# Mutations in a nanobody directed at a PX domain

The nanobody covered a surface of loop and helix on a PX domain-containing protein from jawed vertebrates (Gnathostomata). The loop presented a leucine and adjacent prolines, and the helix beside it carried acidic, amide and aromatic side chains. All structures and changes in binding were computed, and none was checked by experiment.

Target sequence: MSKQLAGELARFYTVTEPQRHPQGYTVYKVTARIVSRRNPEEVQEIVVWKRYSDFKKLHKDLWQIHKNVYKHTELFPPFAKAIVFGRFDESVIKERRQCAEDLLQFSANIPALYKSKQFEDFFKVR

Starting nanobody: EVQLVESGGGLVQPGGSLTLSCAASGFTFSTSLMAWYRQAPGKKRELVAGIFRSGTSLYDDSVKGRFTISRDNAKNSVYLQMNSLRAEDTAVYYCARIVFISEGSYFAVWGQGTLVTVSS

A model of the two together, with the target as the first chain:
Amino acid sequence: MSKQLAGELARFYTVTEPQRHPQGYTVYKVTARIVSRRNPEEVQEIVVWKRYSDFKKLHKDLWQIHKNVYKHTELFPPFAKAIVFGRFDESVIKERRQCAEDLLQFSANIPALYKSKQFEDFFKVR
Amino acid sequence: EVQLVESGGGLVQPGGSLTLSCAASGFTFSTSLMAWYRQAPGKKRELVAGIFRSGTSLYDDSVKGRFTISRDNAKNSVYLQMNSLRAEDTAVYYCARIVFISEGSYFAVWGQGTLVTVSS
Repeated sequence: MSKQLAGELARFYTVTEPQRHPQGYTVYKVTARIVSRRNPEEVQEIVVWKRYSDFKKLHKDLWQIHKNVYKHTELFPPFAKAIVFGRFDESVIKERRQCAEDLLQFSANIPALYKSKQFEDFFKVR
Repeated sequence: EVQLVESGGGLVQPGGSLTLSCAASGFTFSTSLMAWYRQAPGKKRELVAGIFRSGTSLYDDSVKGRFTISRDNAKNSVYLQMNSLRAEDTAVYYCARIVFISEGSYFAVWGQGTLVTVSS
């Protein structure tokens, strides 16, 4: 029963468009696309703008859930270290974008993560 | 049908290098979490390295700094560059596709493996 319900929606996440915020940090465009497998033309799209600290908090929250639910944690996505110098370097921005996208896509495969309050709150527009 | 075909194993002296390759087919490779595992005689199969769709990688502590996992989505291939090999790296190496299931668990789908022997 649950396998049929879990297969109804496909969830895709991208992290794109790093932009410099006037207060001295980078913001990233996070796009969630939720597609009905029965009707692939039915696409729900949610866009939010997030910064590194938002991803770092989400990573921490999702790690706590994951380690409490599963025995094997070795494939939980790593996350980029906090740094002060060079935070505007293209390589740092690229690494943070990639780690953020990996976290979201990994979580999309795990109902305990993507149905969590923490994951859902991340996509609330403020 | 999912297929994972490993190659590149062989006999190598301590301190030597090998590159393992894994050709994948039968699934959407570019979005898959891929990994290398190894199984030494008498031991359980253990994670060596994993690589996410983005190219971000993770490693078991025993191989950090010596092994590099990579992927080529155009060729549907995963690689493991192994440097500074040691006797304890002797094992059958398996390419793995990680499959997620609705109960929030995941399992590996394995290739047939390629043997790496370090030492004479």

Residues are numbered sequentially along each chain, without an antibody scheme. In the starting model, binder Leu33, Leu47, Leu58, Ile98 and Tyr106 surrounded target Leu75. Among the binder's recognition loops, CDR2 lay against target Pro77, Pro78 and Asp102, while CDR3 reached target Tyr70, Phe106, Asn109 and Ile110. Each variant was made from and compared with the current lead, initially this design.

## L58H

Binder Leu58, in CDR2, rested against target Leu75 and was changed to histidine. Predicted binding was greatly reduced. No reliable bound arrangement emerged, possibly because the polar imidazole was a poor partner for the target's leucine.

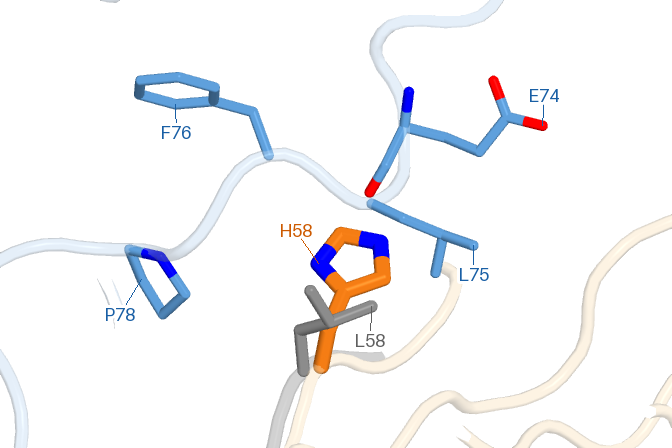
L58H, with the old side chain in gray, the new one in orange, and target Glu74, Leu75, Phe76 and Pro78 in blue. The close-ups each come from a single predicted structure, whose polar contacts are dashed; a bond that most other predictions lack is treated as absent in the text.

## F107K

Lysine replaced binder Phe107, a CDR3 residue with no persistent target contact. The variant ranked higher and became the current lead. Lys107 did not engage the target consistently either, so the contacts did not explain the gain.

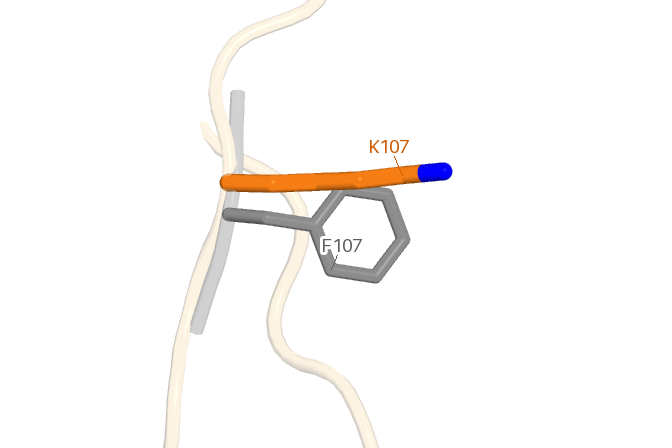
F107K, with no target residue near enough to be drawn.

## L33K and S105F

Binder Leu33 in CDR1, which lay against target Leu75, became lysine, and binder Ser105, which grazed target Tyr70, became phenylalanine. The calculation strongly disfavored the pair and could not place the binder with confidence. Burying a charge beside target Leu75 was a plausible cause, although the bulky phenylalanine may have contributed.

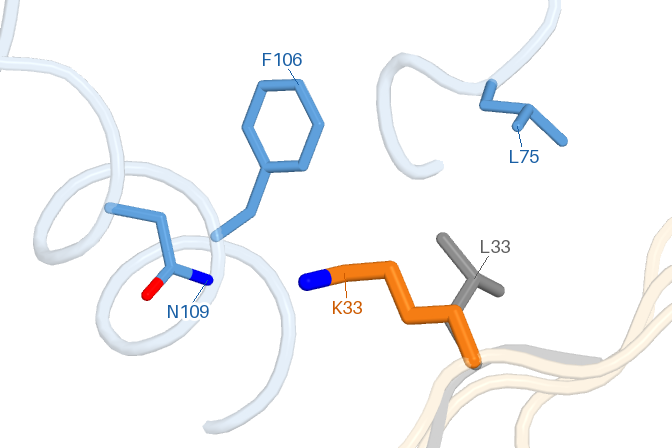
L33K with target Leu75, Phe106 and Asn109.

## L58E

In the current lead, binder Leu58 touched target Leu75 and Pro78. With glutamate in its place, the variant ranked far lower and gave no dependable complex. A carboxylate would probably have to shed water here without finding a compensating partner.

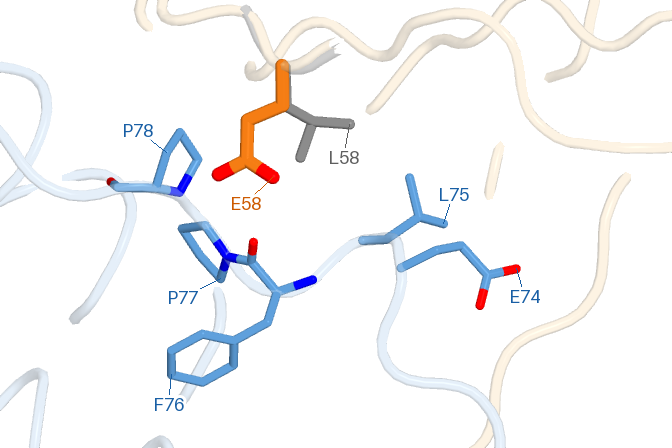
L58E laid onto the earlier design's pose, with target Glu74, Leu75, Phe76, Pro77 and Pro78.

## R53W and L58F

Tryptophan replaced binder Arg53, which brushed target Asp102 and Gln105, and phenylalanine replaced binder Leu58 against target Leu75 and Pro78. Predicted binding was reduced.

Phe58 kept the leucine's partners, Trp53 settled on target Gln105, and binder Tyr106 reached target Phe106, but binder Thr56 lost its contact with target Pro78. The larger rings may have disturbed the fit of CDR2, though their effects were not separated.

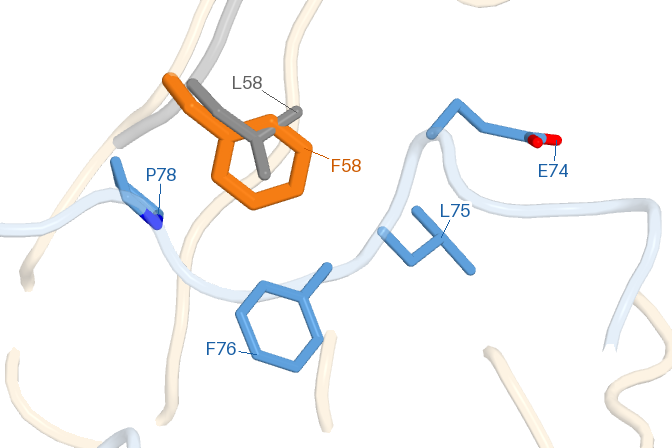
L58F with target Glu74, Leu75, Phe76 and Pro78.

## L58Y and F100Y

Tyrosines were introduced at binder Leu58, beside target Leu75 and Pro78, and at binder Phe100, which contacted target Phe106 and Asn109. This variant was heavily disfavored by the calculation, and its position on the target was uncertain. Each mutation brought a hydroxyl into a largely nonpolar contact, and either could have been responsible.

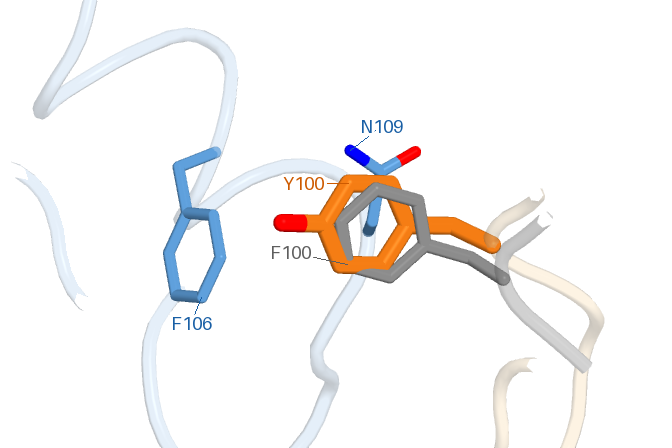
F100Y superimposed on the earlier design's pose, with target Phe106 and Asn109.

## F52I

Binder Phe52, which spanned target Pro77, Pro78 and Asp102, was changed to isoleucine. Predicted binding fell sharply, and no well-defined complex was obtained. Aromatic faces stack well against proline rings, an interaction that a branched aliphatic side chain probably could not reproduce.

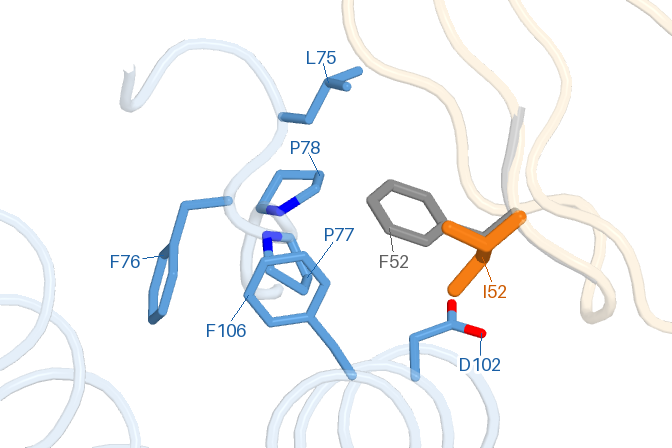
F52I laid onto the earlier design's pose, with target Leu75, Phe76, Pro77, Pro78, Asp102 and Phe106.

## T56K

Binder Thr56 sat against target Pro78 and hydrogen-bonded to target Asp102. The variant with lysine here ranked much lower.

Lys56 formed a salt bridge with target Glu95 and touched target Cys99, but the threonine's contacts disappeared, as did a backbone hydrogen bond between binder Ser54 and target Gln98. The new charge pair apparently did not make up for the close fit of a short polar residue.

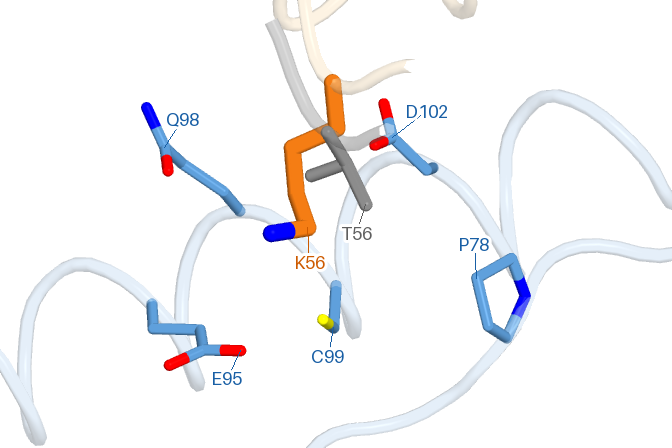
T56K with target Pro78, Glu95, Gln98, Cys99 and Asp102.

## S102D and E103D

Aspartate replaced both binder Ser102, which had no lasting target contact, and binder Glu103, whose backbone hydrogen-bonded to target Tyr70. Predicted binding was improved, and both mutations joined F107K in the current lead.

Binder Asp103 retained the backbone bond, while the binder's new Asp102 only skimmed target Pro111. These small differences did not account for the gain or show which mutation supplied it.

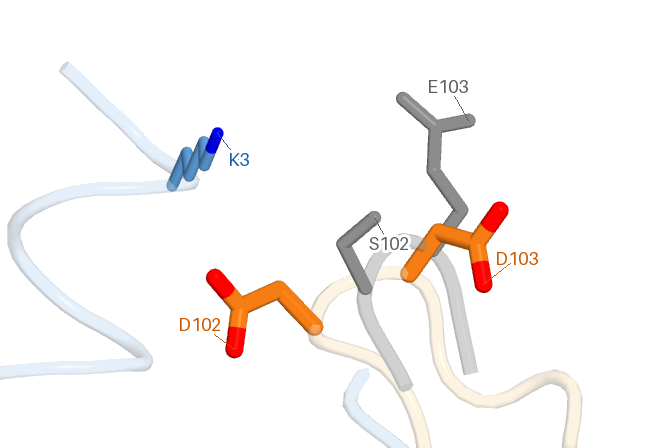
S102D and E103D with target Lys3.

## G50Y and G104M

Binder Gly50, in marginal contact with target Leu75, became tyrosine. Binder Gly104, lightly touching target Tyr70, Asn109, Ile110 and Pro111, became methionine. The combination ranked far below the current lead and could not be reliably positioned. One or both glycines probably lay too near the target to accommodate a large side chain.

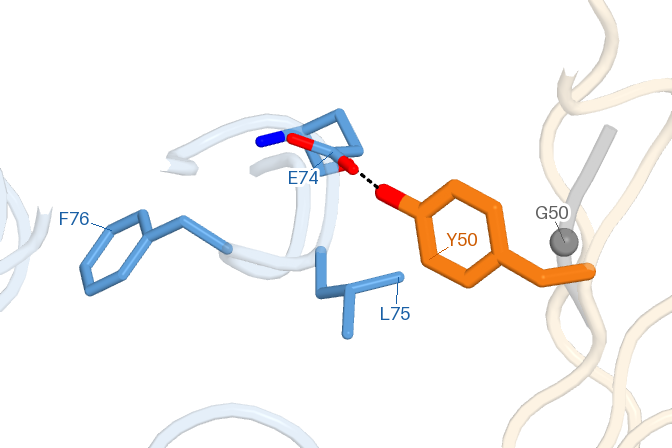
G50Y with target Glu74, Leu75 and Phe76.

## Y106F

This mutation removed the hydroxyl of binder Tyr106, a residue that lay against target His72 and Leu75 and hydrogen-bonded to target Glu74. The calculation strongly disfavored it and returned no trustworthy binding mode. Because the ring was preserved, the result suggested that the hydroxyl helped secure CDR3 to the target loop.

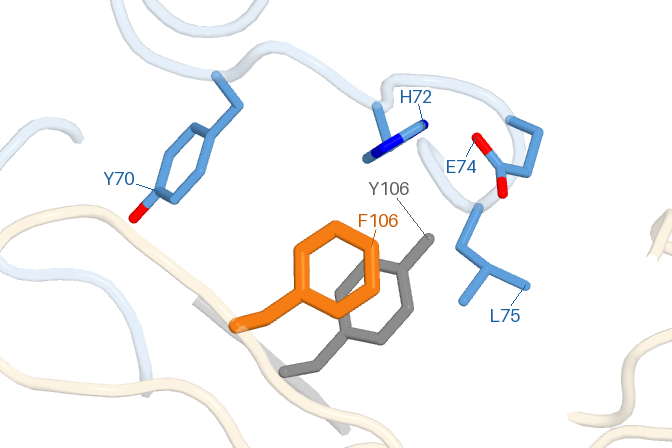
Y106F with target Tyr70, His72, Glu74 and Leu75.

## T56H and F100T

Histidine replaced binder Thr56, the partner of target Pro78 and Asp102, and threonine replaced binder Phe100, which covered target Phe106, Asn109 and Ile110. A large reduction in predicted binding followed.

His56 contacted target Cys99 instead, and Thr100 retained only target Ile110. Hydrogen bonds from binder Ser54, Asp103 and Tyr106 to target Gln98, Tyr70 and Glu74, respectively, were also lost. Both CDR2 and CDR3 appeared to loosen, with neither mutation identifiable as the main cause.

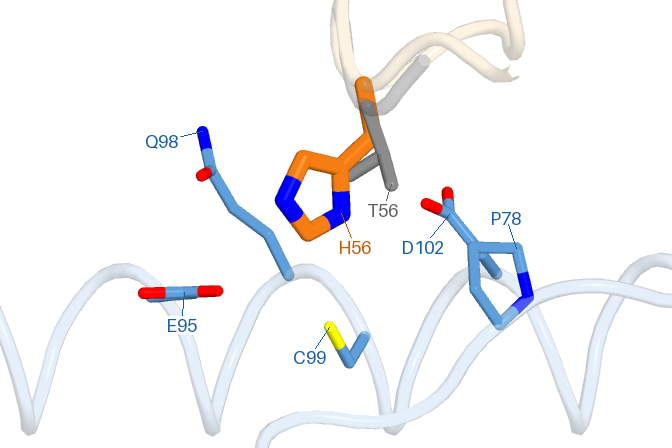
T56H with target Pro78, Glu95, Gln98, Cys99 and Asp102.

## F52P and S105G

Binder Phe52, against target Pro77, Pro78 and Asp102, became proline, and binder Ser105, at the edge of target Tyr70, became glycine. The variant ranked lower.

Pro52 made no stable contact, Gly105 still grazed target Tyr70, and the nanobody shifted. Binder Ser54 and Thr56 lost contacts with target Gln98 and Pro78, while binder Thr31, Tyr37 and Arg53 gained hydrogen bonds to target Asn109, Glu74 and Arg11, respectively. These bonds may have partly offset the missing aromatic ring.

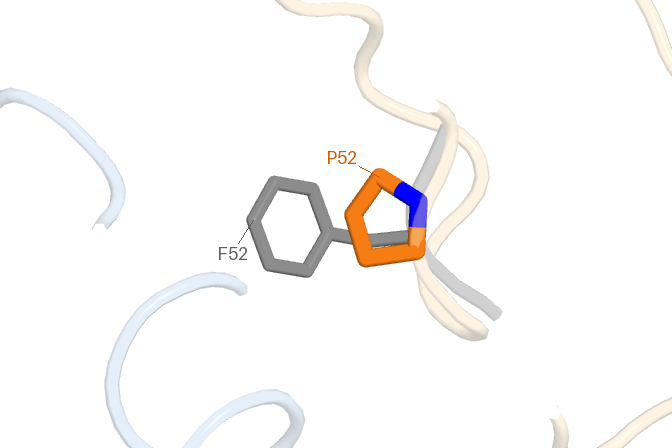
F52P, with the old binder laid onto the new pose and no target residue near enough to be drawn.

## F52I and S57I

Isoleucine was placed at both binder Phe52, which met target Pro77, Pro78 and Asp102, and binder Ser57, which just reached target Pro78. Predicted binding was much reduced, and the bound orientation remained unresolved. Loss of the ring could have sufficed, given the earlier F52I result, so the effect of S57I was unknown.

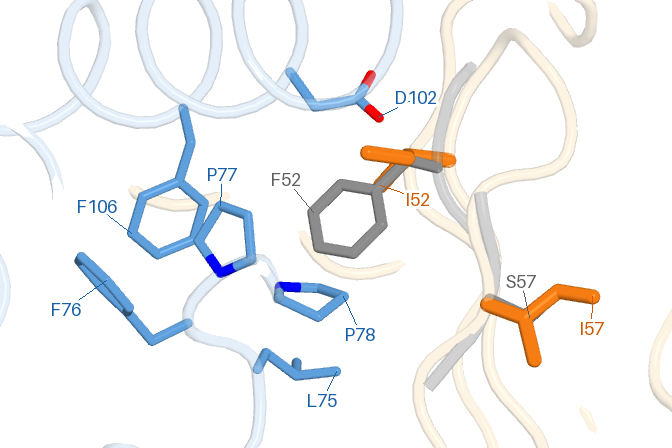
F52I and S57I laid onto the earlier design's pose, with target Leu75, Phe76, Pro77, Pro78, Asp102 and Phe106.

## F52I in the S102D and E103D background

F52I was next made alone in the current lead, where binder Phe52 still touched target Pro77, Pro78 and Asp102. It was again strongly disfavored by the calculation.

Ile52 only brushed target Asp102 and Phe106, and the nanobody moved. Binder Tyr37 and Arg53 gained hydrogen bonds to target Glu74 and Arg11, but binder Ser54 left target Gln98, and binder Thr56 traded its packing against target Pro78 for target Asp102. The ring thus seemed to hold CDR2 in place. The contacts did not explain why isoleucine cost more than the proline-containing pair.

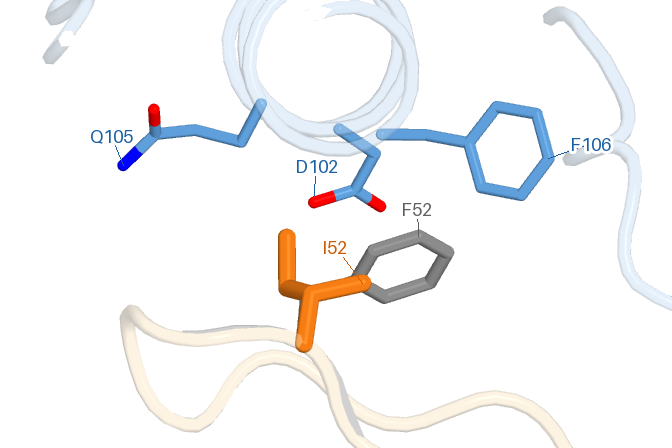
F52I, with the old binder laid onto the new pose, beside target Asp102, Gln105 and Phe106.

## S54A and S57A

Binder Ser54 and Ser57 both became alanine. Ser54 had rested on target Gln98, bonded to it through the backbone and also hydrogen-bonded to target Asp102, whereas Ser57 had only grazed target Pro78. Predicted binding was greatly improved, and the variant became the current lead.

Ala54 kept the backbone bond to target Gln98 and lay against target Glu101. The backbones of binder Arg53, Ala54 and Gly55 now hydrogen-bonded to target Asp102. Binder Phe52 exchanged target Pro78 for target Phe106, and Ala57 stayed peripheral. Removing the Ser54 hydroxyl may have let the CDR2 backbone close around the carboxylate, but neither mutation was tested alone.

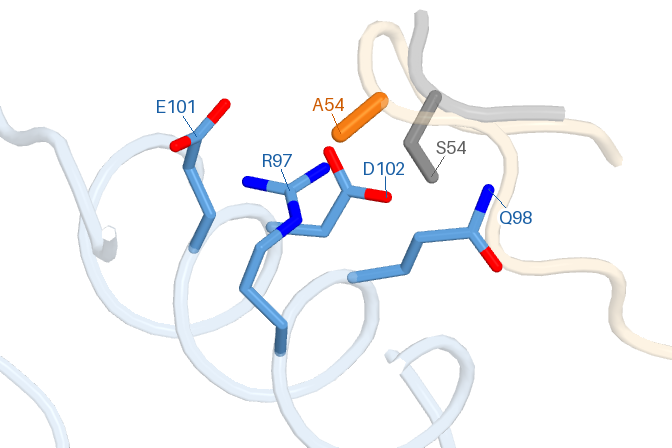
S54A with target Arg97, Gln98, Glu101 and Asp102.

## The design carrying S54A, S57A, S102D, E103D and F107K

This last variant was the best overall. It ranked far higher than the starting nanobody, and its interface was predicted with confidence.

Final sequence: EVQLVESGGGLVQPGGSLTLSCAASGFTFSTSLMAWYRQAPGKKRELVAGIFRAGTALYDDSVKGRFTISRDNAKNSVYLQMNSLRAEDTAVYYCARIVFIDDGSYKAVWGQGTLVTVSS

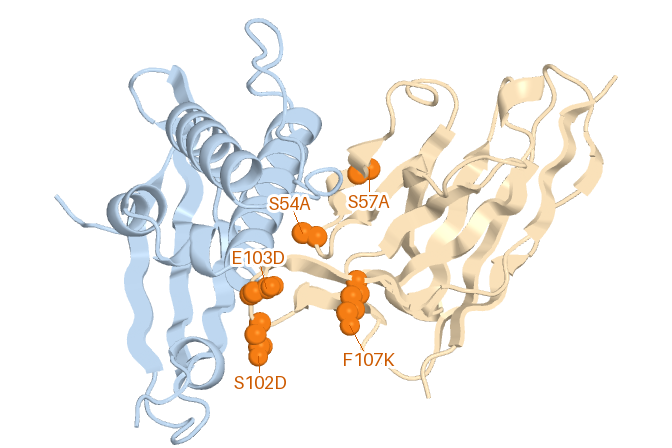
The final complex, with the target in pale blue, the binder in pale orange and side chains that differ from the start as orange spheres.

## What the predictions favored

The predictions favored a nonpolar enclosure for target Leu75, formed by binder Leu33, Leu47, Leu58, Ile98 and the ring of Tyr106. Leucine suited position 58, where histidine and glutamate were strongly disfavored. Tyrosine was preferred to phenylalanine at binder position 106, although in the final model it was binder Tyr37 that hydrogen-bonded to target Glu74.

Along the helix, the preferred binder had an aromatic Phe52 bridging target Pro77, Asp102 and Phe106. It also kept Phe100 against target Phe106, Asn109 and Ile110, though that position was only changed in pairs. Target Asp102 was best served by a compact CDR2 turn that offered backbone hydrogen bonds, with a small alanine at binder position 54 and a short, hydroxyl-bearing threonine at 56.

Added charge was accepted at binder positions 102 and 107, which had little or no target contact. The predictions argued against polar or charged replacements for the leucines around target Leu75, loss of the binder's Phe52 ring, larger residues in place of its Thr56, and bulky side chains introduced together at its Gly50 and Gly104.